Substitutions in a minibinder against a HicA-like toxin

Target sequence: MAAGRTREVMKLIKQLGSPRHGCTIDRTKSGHWKVTRPGHQPVIISSSPSDAHAVRNARADVRRYLGITL

Starting binder sequence: SPEEEEADRIIEELMSSVVSLIKEAKRNGIPVEATKEKIEELVRRVRAEVEAMGDEEAEELVEDIFEFGLDKLEALERKREAEAAQ

Structure prediction before any mutation:
């Protein structure tokens, strides 16, 4: 249970939700976050990442697949 | 800690609820004003709960989520205005 990691994810989702990025934020049935941007592959972000590597990988996926650097 | 986990659950549920309200507004053509009122009510209740816990970071996240919701609603309103103007 990495409570601090959960808040890192919430901050990431909030940043991605800014209207300037044109992303849609949704919740998957398994409880993860799905971020979509028209013309890009979707990114799935765990709501409860197990460690810092998972959060860092989520940021890398966002950059790689959504073209957004945070 | 169990206290941090509870605050985390509350914060995650708030974000999920705000996302859901915006999605419903888009899907069903719900007026921005009505959706804003629902978000304000939800945020008010969650703010009081988090303040009672004394978790300052969680308090900041509640306000961040509120701002997120308002920004999304403003964008939705502008989109609807643009579509009506064509």
């Amino acid at each position: 249970m990495a409570a601090g990691r959960t808040r890192e994810v919430m901050k990431l989702i909030k940043q991605l939700g800014s209207p300037r990025h044109g992303c849609t934020i949704d919740r998957t049935k398994s409880g993860h976050w799905k971020v979509t941007r028209p013309g890009h592959q979707p990114v799935i972000i765990s709501s409860s990442p197990s460690d810092a590597h998972a959060v860092r990988n989520a940021r890398a996926d966002v950059r790689r697949y959504l073209g957004i650097t945070l | 800690s169990p206290e941090e986990e509870e605050a985390d659950r509350i914060i995650e549920e708030l974000m999920s609820s705000v996302v859901s309200l915006i999605k419903e507004a888009k899907r069903n053509g719900i007026p921005v004003e009505a959706t804003k009122e629902k978000i304000e009510e939800l945020v008010r209740r969650v703010r009081a709960e988090v303040e009672a816990m004394g978790d300052e970071e969680a308090e900041e996240l509640v306000e961040d989520i509120f701002e997120f919701g308002l920004d999304k609603l403003e964008a939705l309103e502008r989109k609807r205005e643009a579509e009506a103007a064509q």

The site combined a target helix bearing R7, M10, K11 and K14, the neighboring G17 and P19, and strand residues I25, D26, R27 and W33. The binder met it with helices 1 and 3, placing M15, L61 and F68 against the target amid several salt bridges. All structures and binding outcomes here were computed, not measured. Each mutant was compared with the parent sequence, meaning the best design up to that point.

1. E57->A, in binder helix 3, weakened predicted binding. The glutamate had packed against target R7 and formed salt bridges with R7 and K11, whereas alanine only grazed R7. Losing a polar partner for this basic patch probably explains the drop.

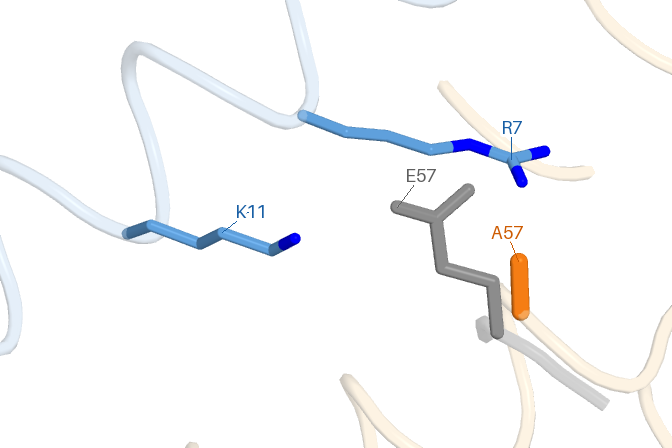
Binder E57->A beside target R7 and K11, with the old side chain gray, the new one orange and target residues blue. These views use one predicted model apiece and draw its polar contacts as dashes; the text goes by what most predictions agree on, which may be fewer bonds.

2. L61->Q, also in helix 3, made the modelled interaction much weaker. Leucine had rested against target R7 and K11, and the mutant could not be placed reliably on the target. Arginine and lysine have hydrocarbon stems, which may need a nonpolar neighbor here.

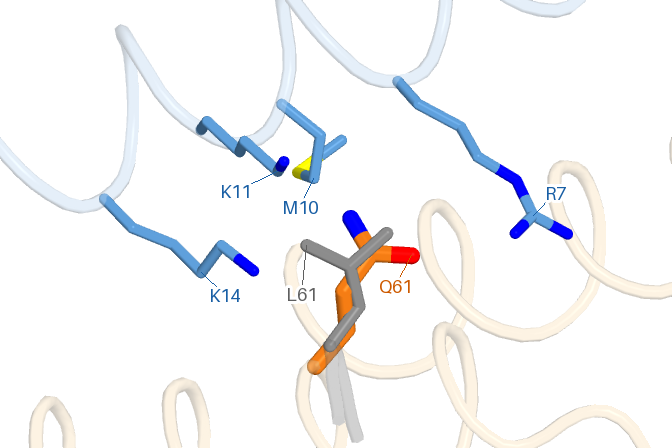
Binder L61->Q with target R7, M10, K11 and K14.

3. E77->D left computed binding essentially unchanged. Neither acid made a lasting contact with the target from this late position in helix 3, and the starting design remained the parent sequence.

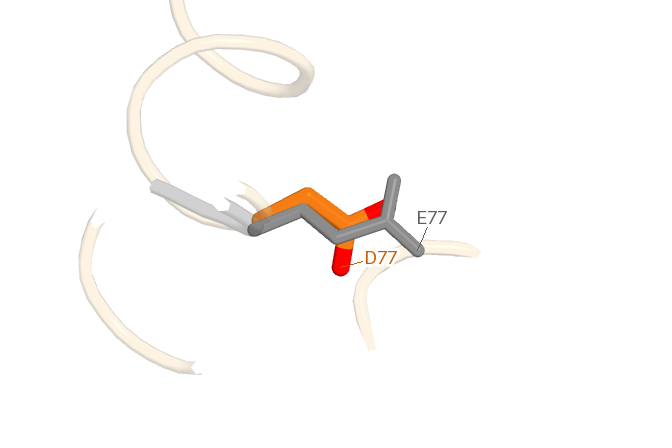
Binder E77->D, with no target residue near enough to draw.

4. I11->M, in helix 1, was predicted to stabilize the complex and was carried forward. Isoleucine had touched target M10, while the longer, more flexible methionine reached R7 as well. Binder L61 also exchanged its contact with target K11 for M10, suggesting closer nonpolar packing around that methionine.

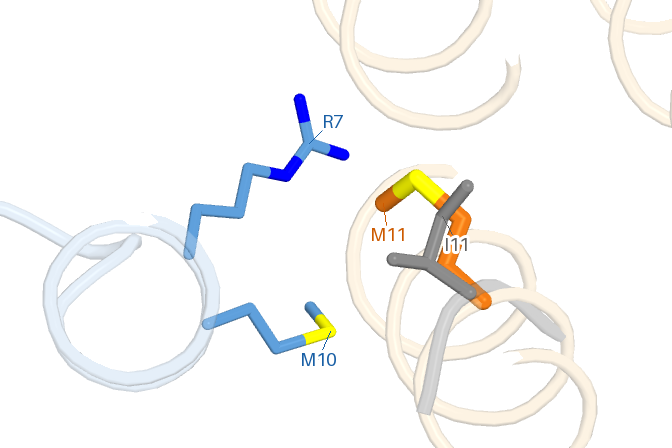
Binder I11->M with target R7 and M10.

5. With E57->Q, predicted binding held steady, and the parent sequence was retained. The salt bridges to target R7 and K11 gave way to a hydrogen bond with R7. Set beside the alanine result, this suggested that a polar contact mattered more than the charge itself.

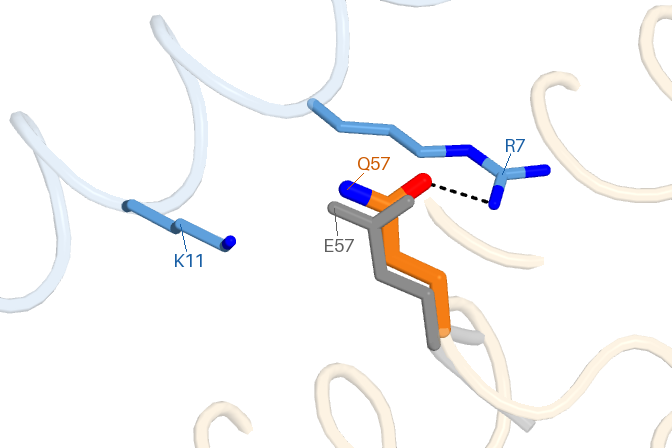
Binder E57->Q with target R7 and K11.

6. E12->I, in helix 1, raised computed binding and joined the parent sequence. The binder gave up a salt bridge to target R27 and a hydrogen bond to S47, and packed against T6 instead. Exposed polar pairs compete with water, so covering the target surface with a nonpolar side chain may have been worth more.

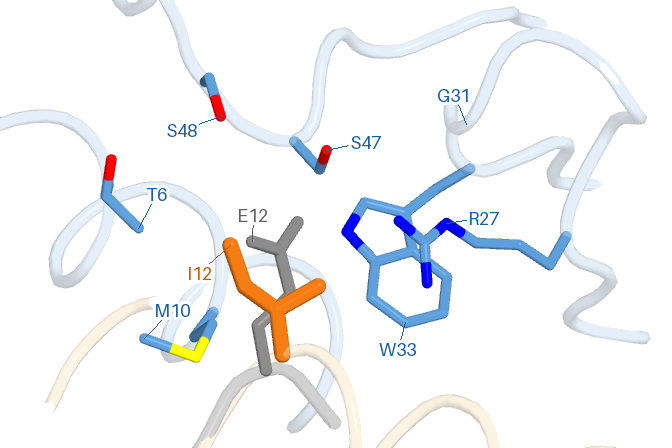
Binder E12->I among target T6, M10, R27, W33 and S47.

7. The mutant combining I12->L and S16->D was expected to be a far weaker binder. Leucine kept target T6 and added M10, while aspartate, like serine before it, only brushed R27 and W33. These contacts did not account for the loss, and neither helix 1 substitution was tested alone.

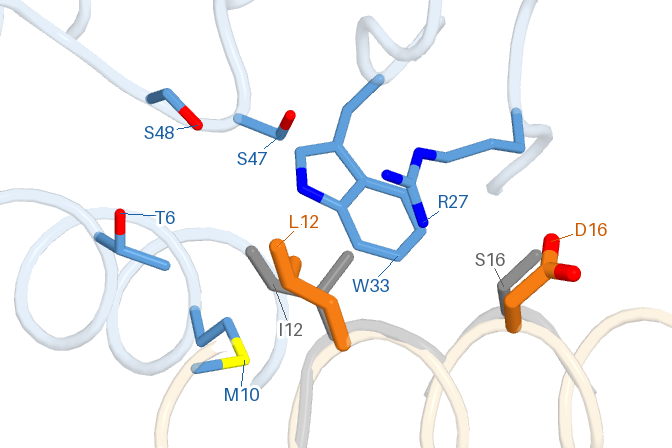
Binder I12->L and S16->D near target T6, M10, R27 and W33.

8. E57->N with F68->D sharply weakened the modelled interaction. Asparagine hydrogen-bonded to target R7, much as glutamine had. In helix 3, F68 had spread across target K14, G17 and I25, but aspartate touched only K14, and the salt bridge from binder E67 to that lysine disappeared. Replacing a broad aromatic ring with a small charged group was the likelier cause, though the pair was not separated.

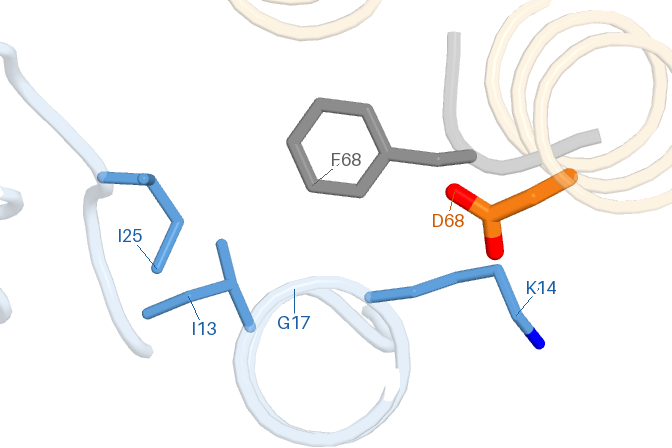
Binder F68->D with target I13, K14, G17 and I25.

9. E57->D made no appreciable difference to predicted binding and was not adopted. The shorter acid no longer packed against target R7 but still formed salt bridges with R7 and K11, whose flexible side chains presumably accommodated it.

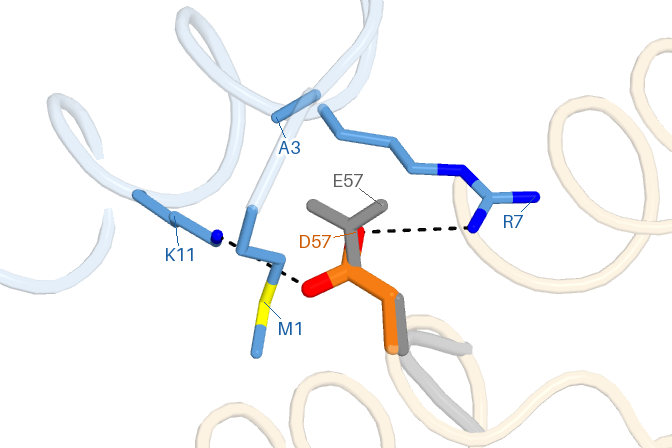
Binder E57->D near target A3, R7 and K11.

10. When S16->G was paired with L61->F, computed binding went down. Phenylalanine kept leucine's contacts with target R7 and M10 and added K11, while position 16 stayed at the fringe of R27 and W33. Glycine may have loosened helix 1, or the ring may have been too bulky, but the contacts did not settle the matter.

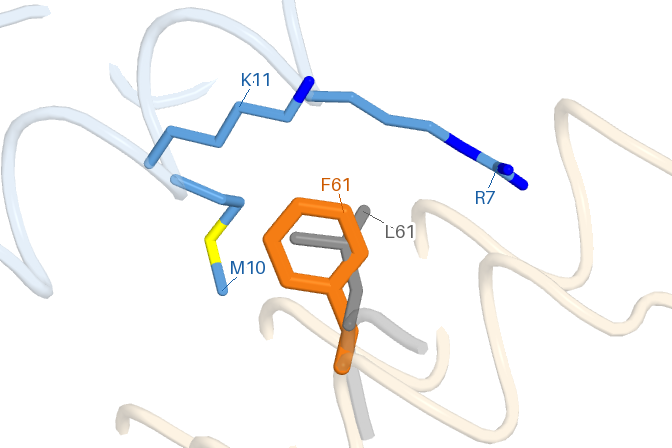
Binder L61->F with target R7, M10 and K11.

11. E5->S together with L61->K was predicted to destabilize the complex severely. The model gave no dependable binding arrangement. E5, in helix 1, had made no persistent target contact, whereas L61 had packed against target R7 and M10. Suspicion therefore fell on the lysine, which would remove nonpolar packing and bring positive charge to an already basic surface.

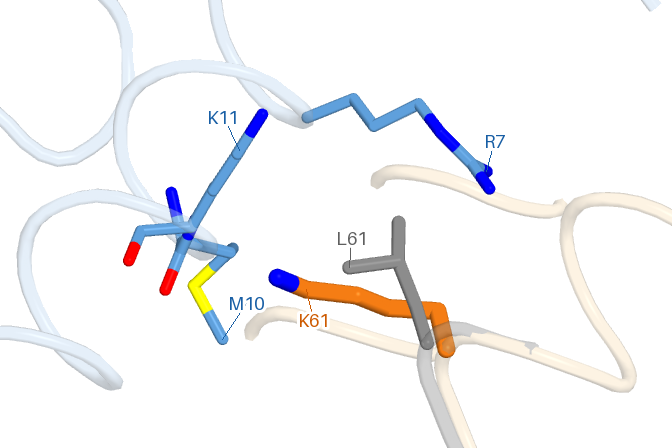
Binder L61->K with target R7, M10 and K11.

12. E5->L and D64->Q left the modelled interaction about where it was, so neither was kept. Position 5 remained off the interface, and in helix 3 glutamine lay against target K14 just as aspartate had. A negative charge at position 64 appeared dispensable.

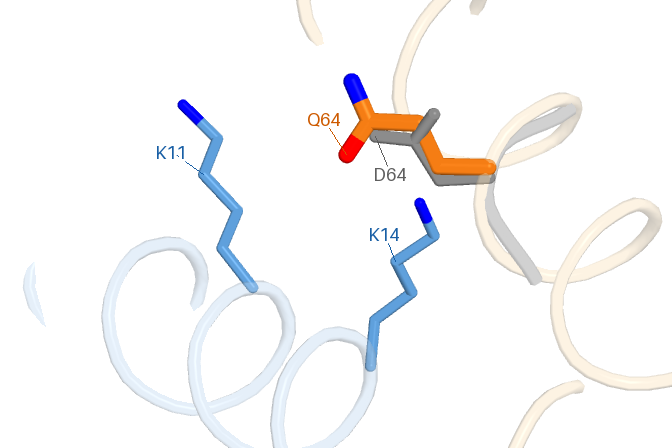
Binder D64->Q with target K11 and K14.

13. Predicted binding was stronger with V19->I and K72->R, and both entered the parent sequence. In helix 1, the larger isoleucine retained target I25 and also reached W33. In helix 3, arginine preserved lysine's packing on target G17 and its hydrogen bonds to the backbone of G17 and C23. The added hydrophobic contact was a plausible source of the gain, but arginine may have contributed too.

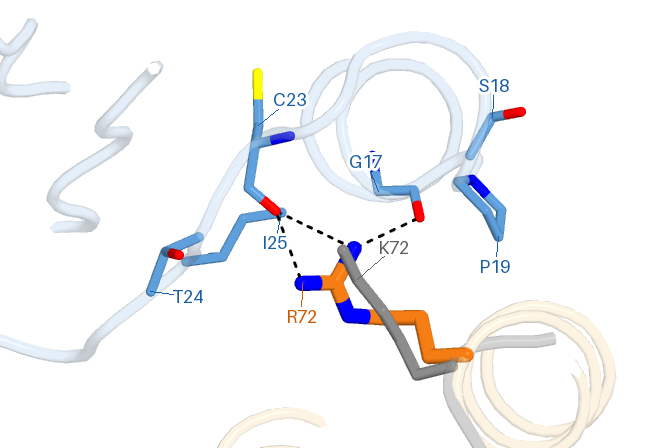
Binder K72->R near target G17, P19, C23 and I25.

14. A58->G, in helix 3, had little effect on computed binding and was left behind. Both residues made only glancing contact with target R7. Binder M11 and E57 stopped packing against that arginine, while binder M15 picked up target K14, perhaps in compensation.

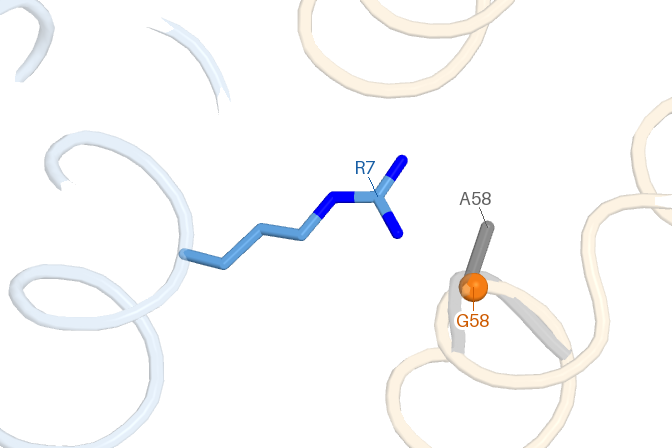
Binder A58->G beside target R7.

15. The A75->I mutant was expected to bind about as well as the parent sequence, which stayed in place. Either side chain rested on target P19 from helix 3, and the extra bulk found no new partner.

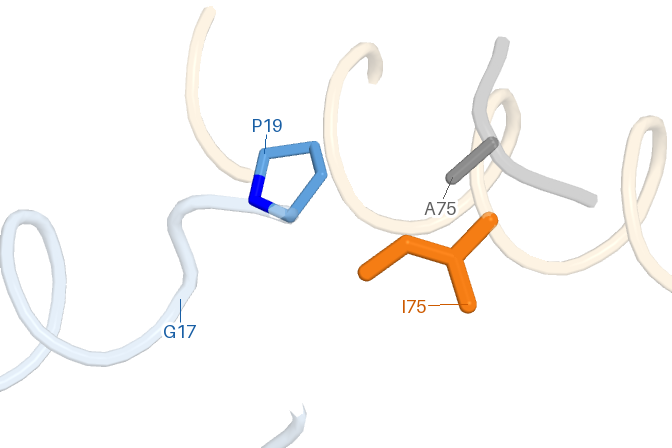
Binder A75->I with target G17 and P19.

16. L61->V with D64->V strengthened the modelled interaction, and both were kept. V61 maintained the packing on target R7 and M10, and V64 lay against K11 as well as K14. Binder F68 gained target I13, although the salt bridges from binder E57 to K11 and E67 to K14 were lost. Compact nonpolar side chains may have let helix 3 sit more snugly on the basic residues' stems, but the credit could not be divided between the substitutions.

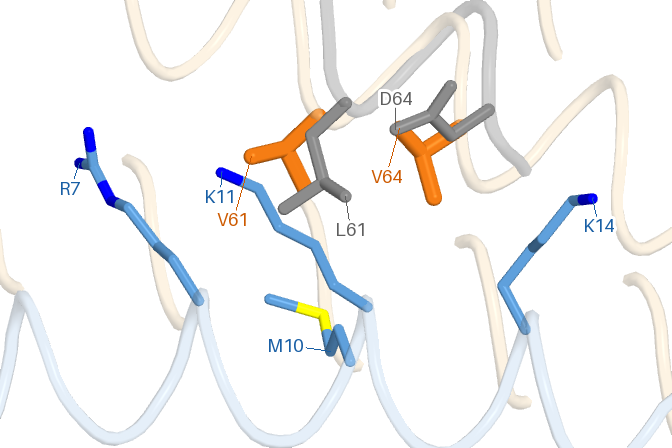
Binder L61->V and D64->V with target R7, M10, K11 and K14.

This mutant was the best design overall, with a confidently modelled interface and much stronger predicted binding than the start. It carried I11->M, E12->I, V19->I, L61->V, D64->V and K72->R.

Final binder sequence: SPEEEEADRIMIELMSSVISLIKEAKRNGIPVEATKEKIEELVRRVRAEVEAMGDEEAEEVVEVIFEFGLDRLEALERKREAEAAQ

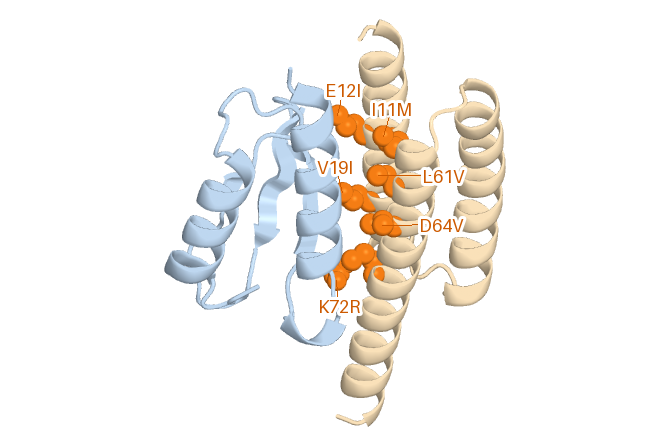
The final complex, with the target pale blue, the binder pale orange and side chains that differ from the start as orange spheres.

The predictions favored a nonpolar binder face, despite the target's many positive charges. On helix 1, that meant methionine at 11 and isoleucine at 12, which joined M15 around target M10, with isoleucine at 19 against target I25 and W33. On helix 3, it meant a modest aliphatic side chain at 61, valine at 64 along the target lysines, and the retained F68 over target I13, K14, G17 and I25.

Polar contacts framed this core. Binder position 57 did equally well with glutamate, aspartate or glutamine facing target R7, which the untested D8 and D55 also engaged, and a long basic side chain at 72 reached the target backbone. The substitutions tried at binder positions 58, 75 and 77 offered nothing. The predictions argued most directly against glutamine at 61 and alanine at 57. Lysine or phenylalanine at 61, aspartate at 68, leucine at 12, and aspartate or glycine at 16 also warranted caution, though each was seen only alongside another substitution.